# Designing an antibody Fv against a YCII-related domain

Our target is a YCII-related domain-containing protein from Alphaproteobacteria.

Target sequence: MLFVIYGIDKPDSPIRNRLIDQHRAHMDAGPIPVVASGPLMDDQGEQMVGSIIIVDCENRRTVDQVMVDEPFNVAGLYESLTINRWHQRVGKTWGASRKRVSVKLA

Starting Fv, with heavy chain (HC) and light chain (LC) each numbered sequentially: VH: EVQLVESGGGLVQPGKSLKLSCEASGFTFSRYEMHWVRQAPGRGLESVAYISPSGSSTKYADAVKGRFTVSRDNAKNLLFLQMNILKSEDTAMYYCARQFGSLDYWGQGTMVTVSS VL: DIQMTQSPSSLPASLGDRVTINCQASQDIIILLNWYQQKPGKAPKLLIYYANRLADGVPSRFSGSGSGRDSSFTISSLESEDIGSYYCQQSFDAPLTFGPGTKLEIK

Folding the sequences together gives this model.
Amino acid sequence: MLFVIYGIDKPDSPIRNRLIDQHRAHMDAGPIPVVASGPLMDDQGEQMVGSIIIVDCENRRTVDQVMVDEPFNVAGLYESLTINRWHQRVGKTWGASRKRVSVKLA
Amino acid sequence: EVQLVESGGGLVQPGKSLKLSCEASGFTFSRYEMHWVRQAPGRGLESVAYISPSGSSTKYADAVKGRFTVSRDNAKNLLFLQMNILKSEDTAMYYCARQFGSLDYWGQGTMVTVSS
Amino acid sequence: DIQMTQSPSSLPASLGDRVTINCQASQDIIILLNWYQQKPGKAPKLLIYYANRLADGVPSRFSGSGSGRDSSFTISSLESEDIGSYYCQQSFDAPLTFGPGTKLEIK
């Protein structure tokens, strides 16, 4: 089961830069595997304006508990943070794209 | 339930080596950062070593750099601390602790005594 | 490494007193400051995480506050079971360093 965590930063917050390592450590650890994640960018690709994180978890309550204590969220980075169940219709899912081994390269 | 059980402590002579183990159960061990924390008799808590979930990143307190090595076996749910060139100031209770933000679960410790 | 200081080092107090322990980090750690209780002969127990959040099962007489470099820990009304040592600890960067501790005693 997949959930999308979608956060929009408060404008001009220093929190993302100051806590990026702690954020990554939190999301890369613990009970919910991250399938894909990265910053949302402005249209020029120059500034980070939010986060999108896709996790593989069997229930929303576990996702909510992890995000209650997530460093960006705790420190007040986000203007808004939403979590929705996501049904992937297109593209490769968690694990498949990360386990690609190309023996045909050379 | 989360459990952490340390073992391998004992009496050793200065300059010798000792290897501590911590067995984890009740959680997906490979998903968590792990720590060794020690406490000399009558003294405060002192961080000793850190290891990332995969084991790819480690960090040490200055007092043990170059002498101690933390490692983990995620297939067996084991955390290790190899202690080389032991000194009398290494005498302490050694705790294994799980990190998720804070150090949320601790073992009961294993005692290491370094004495001639 | 981030160095932590803590005051007082020893704190004699009477039952029912309001008790405050202070902690300072050598750099800005935002809100990534935790408090642990250690009773004699026992492993440490998490009380407060992220400056002011109570760990599960911890009585409401315990609280924390602060951010940046300075944090404090308060027991609103001291009970006999609160005797022990208290440690602050930063979780900003490994190695996760502790304050030197405060020994709380009933006078």

Every structure and binding outcome here is computed, not measured.

## Round 1: LC I31K

We begin with LC I31K, which is expected to hurt badly. In CDR-L1, Ile31 rests against the target's Val74, but with lysine the complex cannot be placed reliably. A charged side chain probably suits that hydrophobic neighbor poorly. The starting sequence remains our working design.

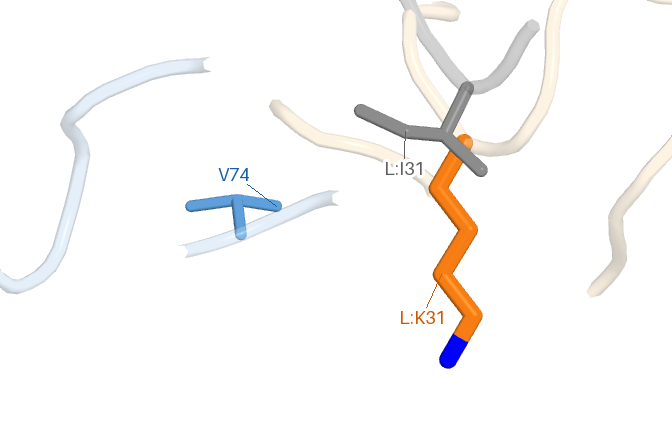
LC I31K beside target Val74, with the old side chain gray, the new one orange and target residues blue. Only one of the repeated predictions is pictured each time, with dashes for its possible hydrogen bonds; the discussion ignores those that don't recur across predictions.

## Round 2: HC F100N and LC Y50F

With HC F100N and LC Y50F, the modelled interface deteriorates sharply. Phe100 in CDR-H3 had covered target His26, Ala29, Gly30 and Pro31, while Tyr50 in CDR-L2 lay against Asp69 and Val74. Now no dependable pose emerges. We have removed a ring and a hydroxyl together, so we cannot assign the blame. We keep neither substitution.

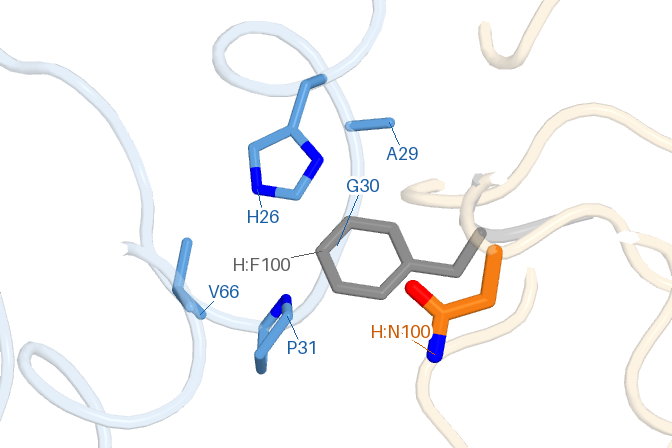
HC F100N overlaid on the earlier pose, with target His26, Ala29, Gly30, Pro31 and Val66.

## Round 3: HC E33I

Next comes HC E33I, and it comes out ahead in the prediction. Glu33 in CDR-H1 only grazed target Ala25, whereas isoleucine nestles against Asp21, Gln22 and Ala25. Plausibly it fits this helical surface better and removes a negative charge near Asp21.

The pose shifts, too. HC Arg31 loses its hydrogen bonds to the backbone of target Ala29 and Gly30. In exchange, HC Tyr50 hydrogen-bonds to Asp21, HC Tyr32 meets Ala29, and HC Gln99 meets Gln22. This becomes the working design.

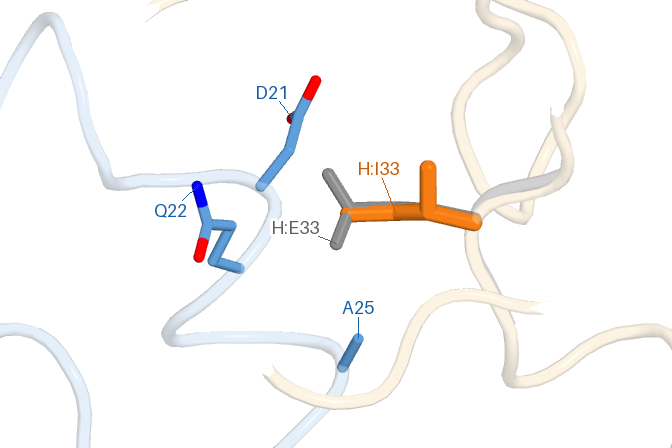
HC E33I with target Asp21, Gln22 and Ala25, the previous binder overlaid on the variant's pose.

## Round 4: HC I33F and LC L32V

The pair HC I33F and LC L32V scores below the working design. Phenylalanine only brushes target Ala25 and Ala29. In CDR-L1, Leu32 had reached Leu19 and Ala75, but valine hardly reaches Leu19. The pose shifts, undoing the contact exchange we just saw. The ring may be too bulky, the valine too short, or both, and we leave them behind.

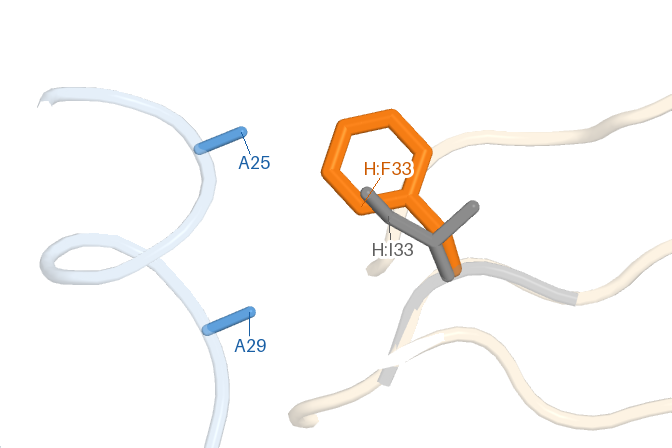
HC I33F with target Ala25 and Ala29, the previous binder overlaid on the variant's pose.

## Round 5: HC R31N and LC S91T

Combining HC R31N with LC S91T leaves the prediction about level. Like arginine, Asn31 touches target Asp28 and Ala29 and hydrogen-bonds to the Asp28 backbone, so the positive charge seems dispensable. In CDR-L3, Thr91 preserves serine's backbone hydrogen bond to target Gln22. Neither is adopted.

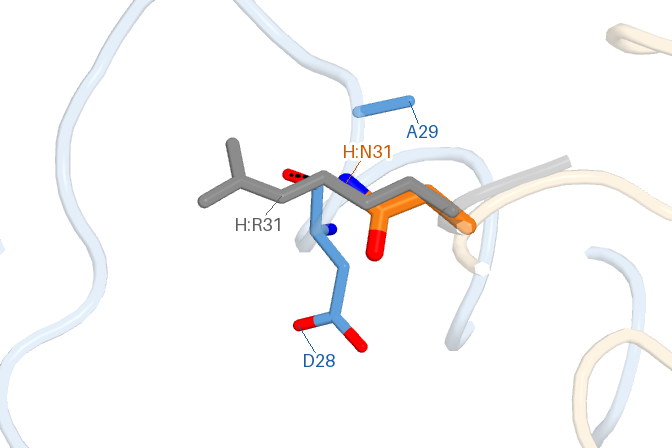
HC R31N beside target Asp28 and Ala29.

## Round 6: LC S91T

What about LC S91T alone? It scores on a par with the working design. The bond to target Gln22 uses the binder's backbone, which likely explains why an extra methyl matters little. As in the last round, LC Tyr50 gains a hydrogen bond to the target's Asp69 backbone while LC Leu32 loses Ala75. Serine stays.

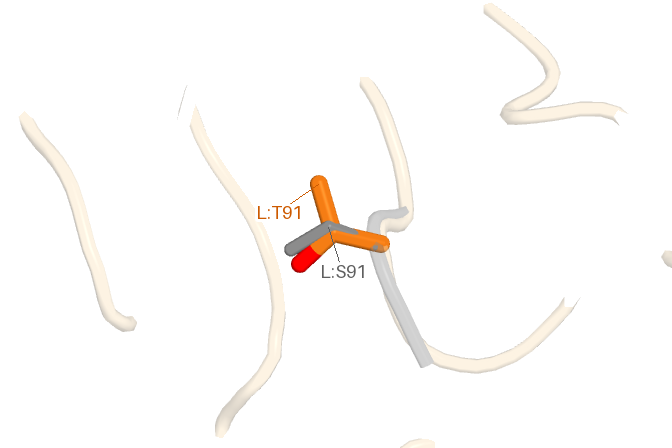
LC S91T, with no target residue near enough to draw.

## Round 7: HC R31S and HC F100P

Together, HC R31S and HC F100P are predicted to destabilize the complex. Ser31 still touches target Asp28 and Ala29 but lacks the hydrogen bond. Pro100 gives up phenylalanine's contacts with His26 and Ala29 and merely skims Gln22. The missing ring is a plausible cause, though this pairing cannot establish that. Both are dropped.

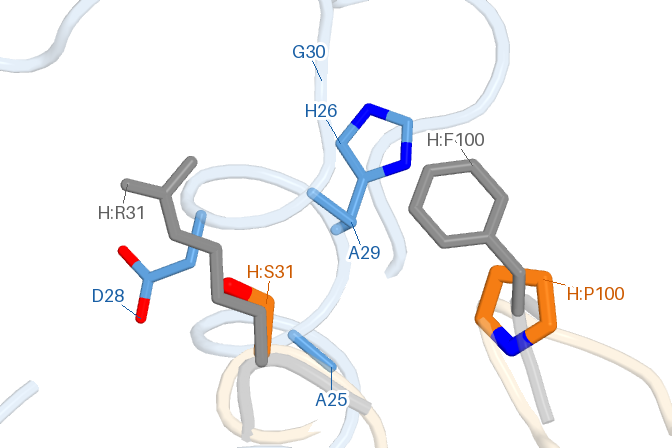
HC R31S and F100P with target Ala25, His26, Asp28, Ala29 and Gly30.

## Round 8: HC G101Q

HC G101Q is expected to make little difference. Glycine in CDR-H3 scarcely met target Gln22, while glutamine hydrogen-bonds to His26 and leans on Asp69. LC Tyr50 also gains a bond to the Asp69 backbone. These added contacts do not explain the flat result, and we keep glycine.

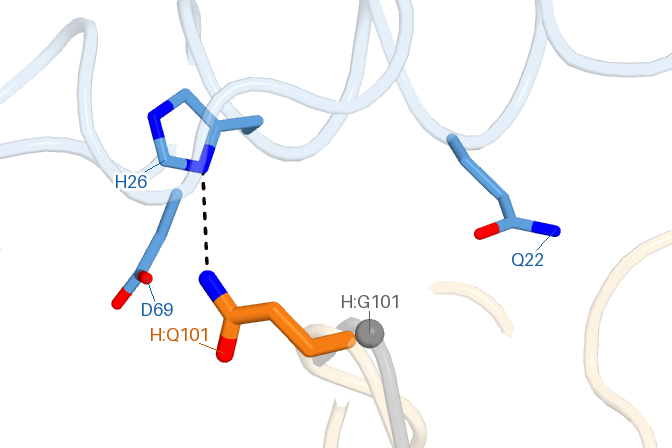
HC G101Q among target Gln22, His26 and Asp69.

## Round 9: HC I33T

With HC I33T, the design falls behind in the prediction. Threonine holds no lasting contact where isoleucine met target Asp21, Gln22 and Ala25. The pose moves: HC Arg31 and Tyr32 return to target Gly30, and HC Tyr50 loses its bond to Asp21. This single substitution suggests that a smaller, more polar side chain cannot anchor the helix. We retain isoleucine.

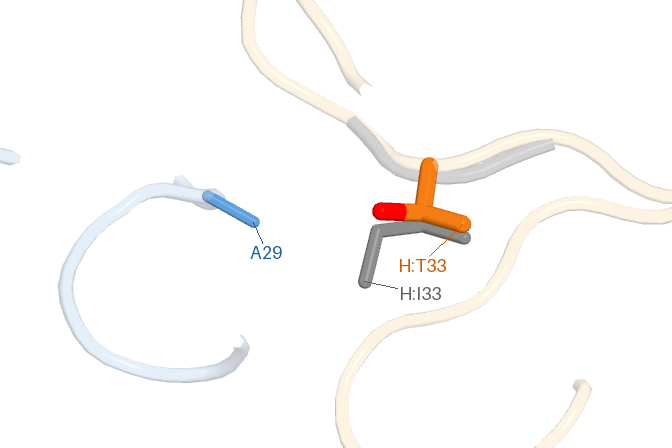
HC I33T with target Ala29, the previous binder overlaid on the variant's pose.

## Round 10: HC S52N and HC S102G

Now take HC S52N with HC S102G: the modelled interface improves. In CDR-H2, the longer Asn52 settles against target Asp21, which serine hardly reached. Position 102 in CDR-H3 has no steady target contact before or after, so any effect there is presumably through loop shape. Elsewhere, LC Ile30 picks up target Ile15, and HC Gln99 loses its packing against Gln22. We cannot divide the credit, and both substitutions enter the working design.

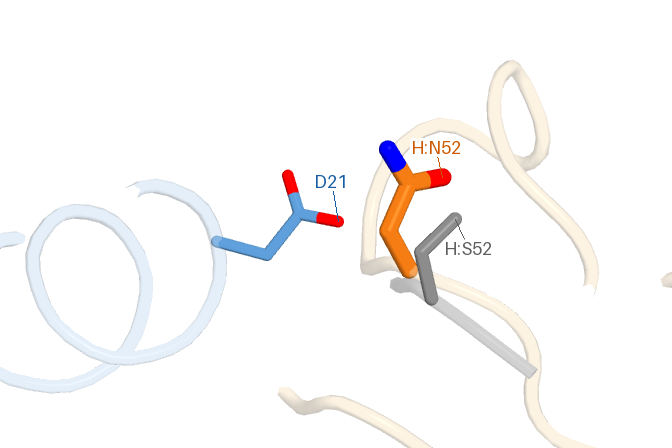
HC S52N beside target Asp21.

## Round 11: LC S91T

On this updated background, LC S91T is predicted to leave stability essentially unchanged. Either residue makes the backbone hydrogen bond to target Gln22, so the two again look interchangeable. We stay with serine.

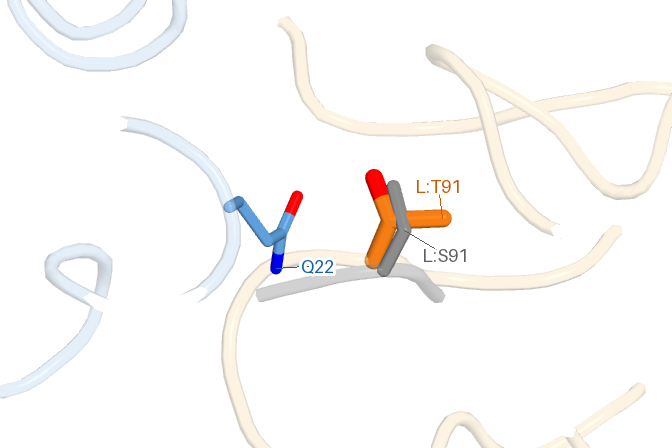
LC S91T beside target Gln22.

## Round 12: HC Y50I and LC Y50K

HC Y50I with LC Y50K scores far below the working design. The HC tyrosine had hydrogen-bonded to target Asp21, and the LC tyrosine had lain against Asp69 and Val74. The variant has no trustworthy pose. Isoleucine cannot supply that hydrogen bond, and lysine lacks a flat ring, so either loss could matter. Both tyrosines stay.

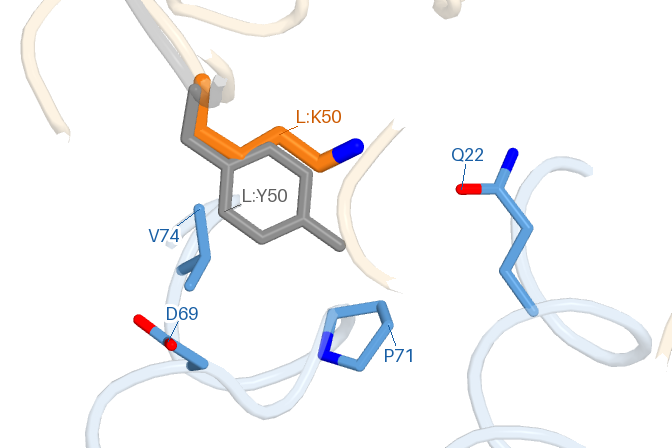
LC Y50K overlaid on the earlier pose, with target Gln22, Asp69, Pro71 and Val74.

## Round 13: HC R31K

HC R31K comes out about even in the prediction. Arg31 now touches target Asp28 and Ala29 without a hydrogen bond. Lysine keeps those contacts and bonds to the Asp28 backbone, with no evident benefit. The position appears tolerant, and arginine remains.

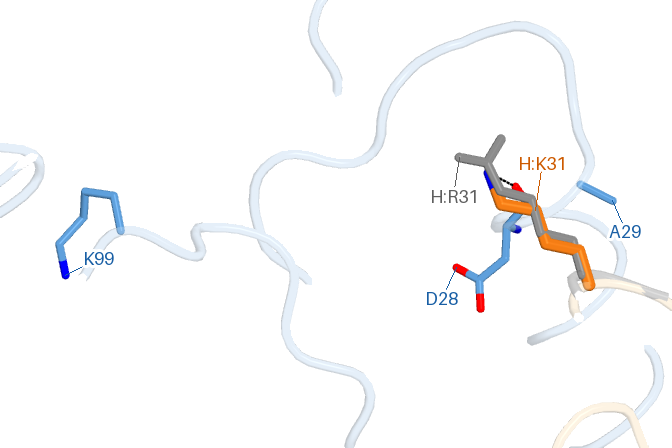
HC R31K with target Asp28, Ala29 and Lys99.

## Round 14: HC I33V and LC S91K

HC I33V plus LC S91K is predicted to destabilize the complex severely. Ile33 had met target Asp21, Gln22 and Ala25, and Ser91 had bonded to Gln22, but we now get no reliable arrangement to inspect. Valine may fall short of the helix, or lysine may crowd Gln22. We take neither forward.

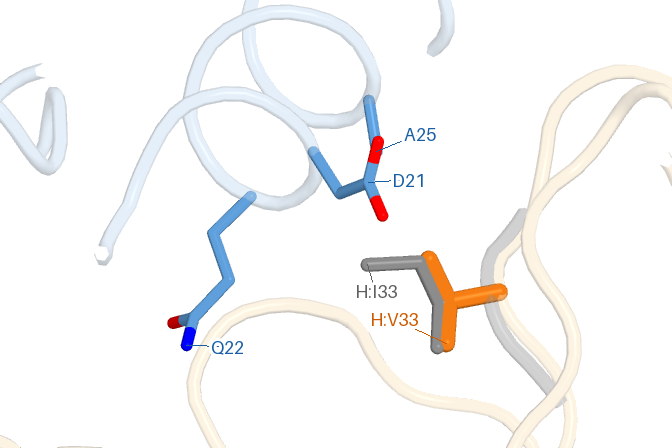
HC I33V overlaid on the earlier pose, with target Asp21, Gln22 and Ala25.

## Round 15: HC R31K and LC L32I

For HC R31K with LC L32I, the modelled interface holds roughly steady. Lys31 again adds its bond to the target's Asp28 backbone. Ile32 keeps leucine's contact with Ala75 but loses Leu19, so a hydrophobic residue of equal size seems acceptable. The working design is unchanged.

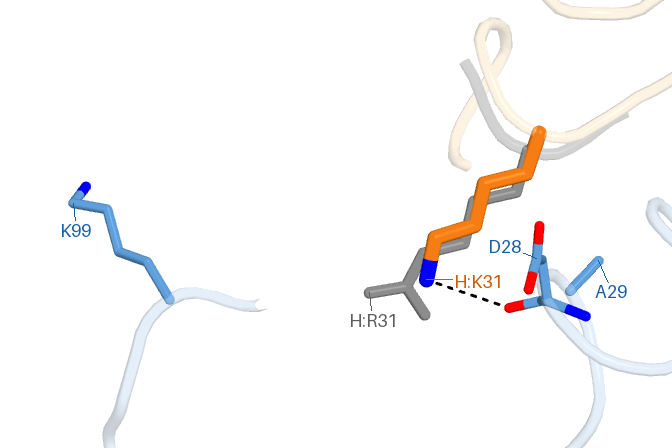
HC R31K near target Asp28, Ala29 and Lys99.

## Round 16: HC R31F and HC Y32E

HC R31F with HC Y32E is expected to hurt considerably. Phe31 maintains the contacts with target Asp28 and Ala29, but Glu32 only grazes Ala29, where tyrosine sat snugly. The pose shifts, and HC Gln99 loses a hydrogen bond to Gln22. Trading a ring for a negative charge near Asp28 may be responsible, although Phe31 could contribute. We discard both.

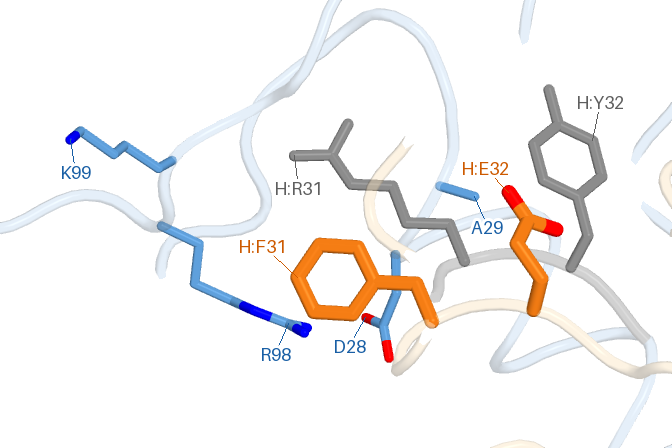
HC R31F and Y32E with target Asp28, Ala29, Arg98 and Lys99.

## The resulting design

Our best design comes from round 10 and carries HC E33I, S52N and S102G. It scores far above the start, with a confidently predicted interface.

Final sequence: VH: EVQLVESGGGLVQPGKSLKLSCEASGFTFSRYIMHWVRQAPGRGLESVAYINPSGSSTKYADAVKGRFTVSRDNAKNLLFLQMNILKSEDTAMYYCARQFGGLDYWGQGTMVTVSS VL: DIQMTQSPSSLPASLGDRVTINCQASQDIIILLNWYQQKPGKAPKLLIYYANRLADGVPSRFSGSGSGRDSSFTISSLESEDIGSYYCQQSFDAPLTFGPGTKLEIK

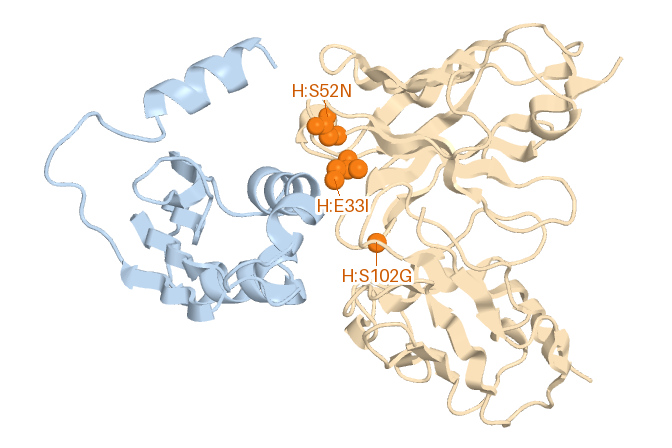
The whole final complex, target pale blue and binder pale orange, with side chains that differ from the start as orange spheres.

## What this target wants

Along the target helix bearing Asp21, Gln22 and Ala25, the predictions favor isoleucine at HC 33 over glutamate or threonine. They also favor Asn52 and Gly102 in the HC, tested only together. HC Tyr50 and Gln99 supply hydrogen bonds to Asp21 and Gln22, while HC Tyr32 and Phe100 cover Ala29 and, for Phe100, His26.

On the LC side, the predictions favor hydrophobic residues: isoleucine at 31 against target Val74, and leucine or isoleucine at 32 against Ala75. LC Tyr49, Tyr50 and Arg53 surround target Asp69, with Arg53 forming a salt bridge, though Tyr49 and Arg53 were never varied.

There is room for arginine, lysine or asparagine at HC 31, and serine or threonine at LC 91. The predictions argue against lysine at LC 31. They also caution against replacing the aromatics at HC 32, 50 and 100 or LC 50, although that evidence comes entirely from paired substitutions.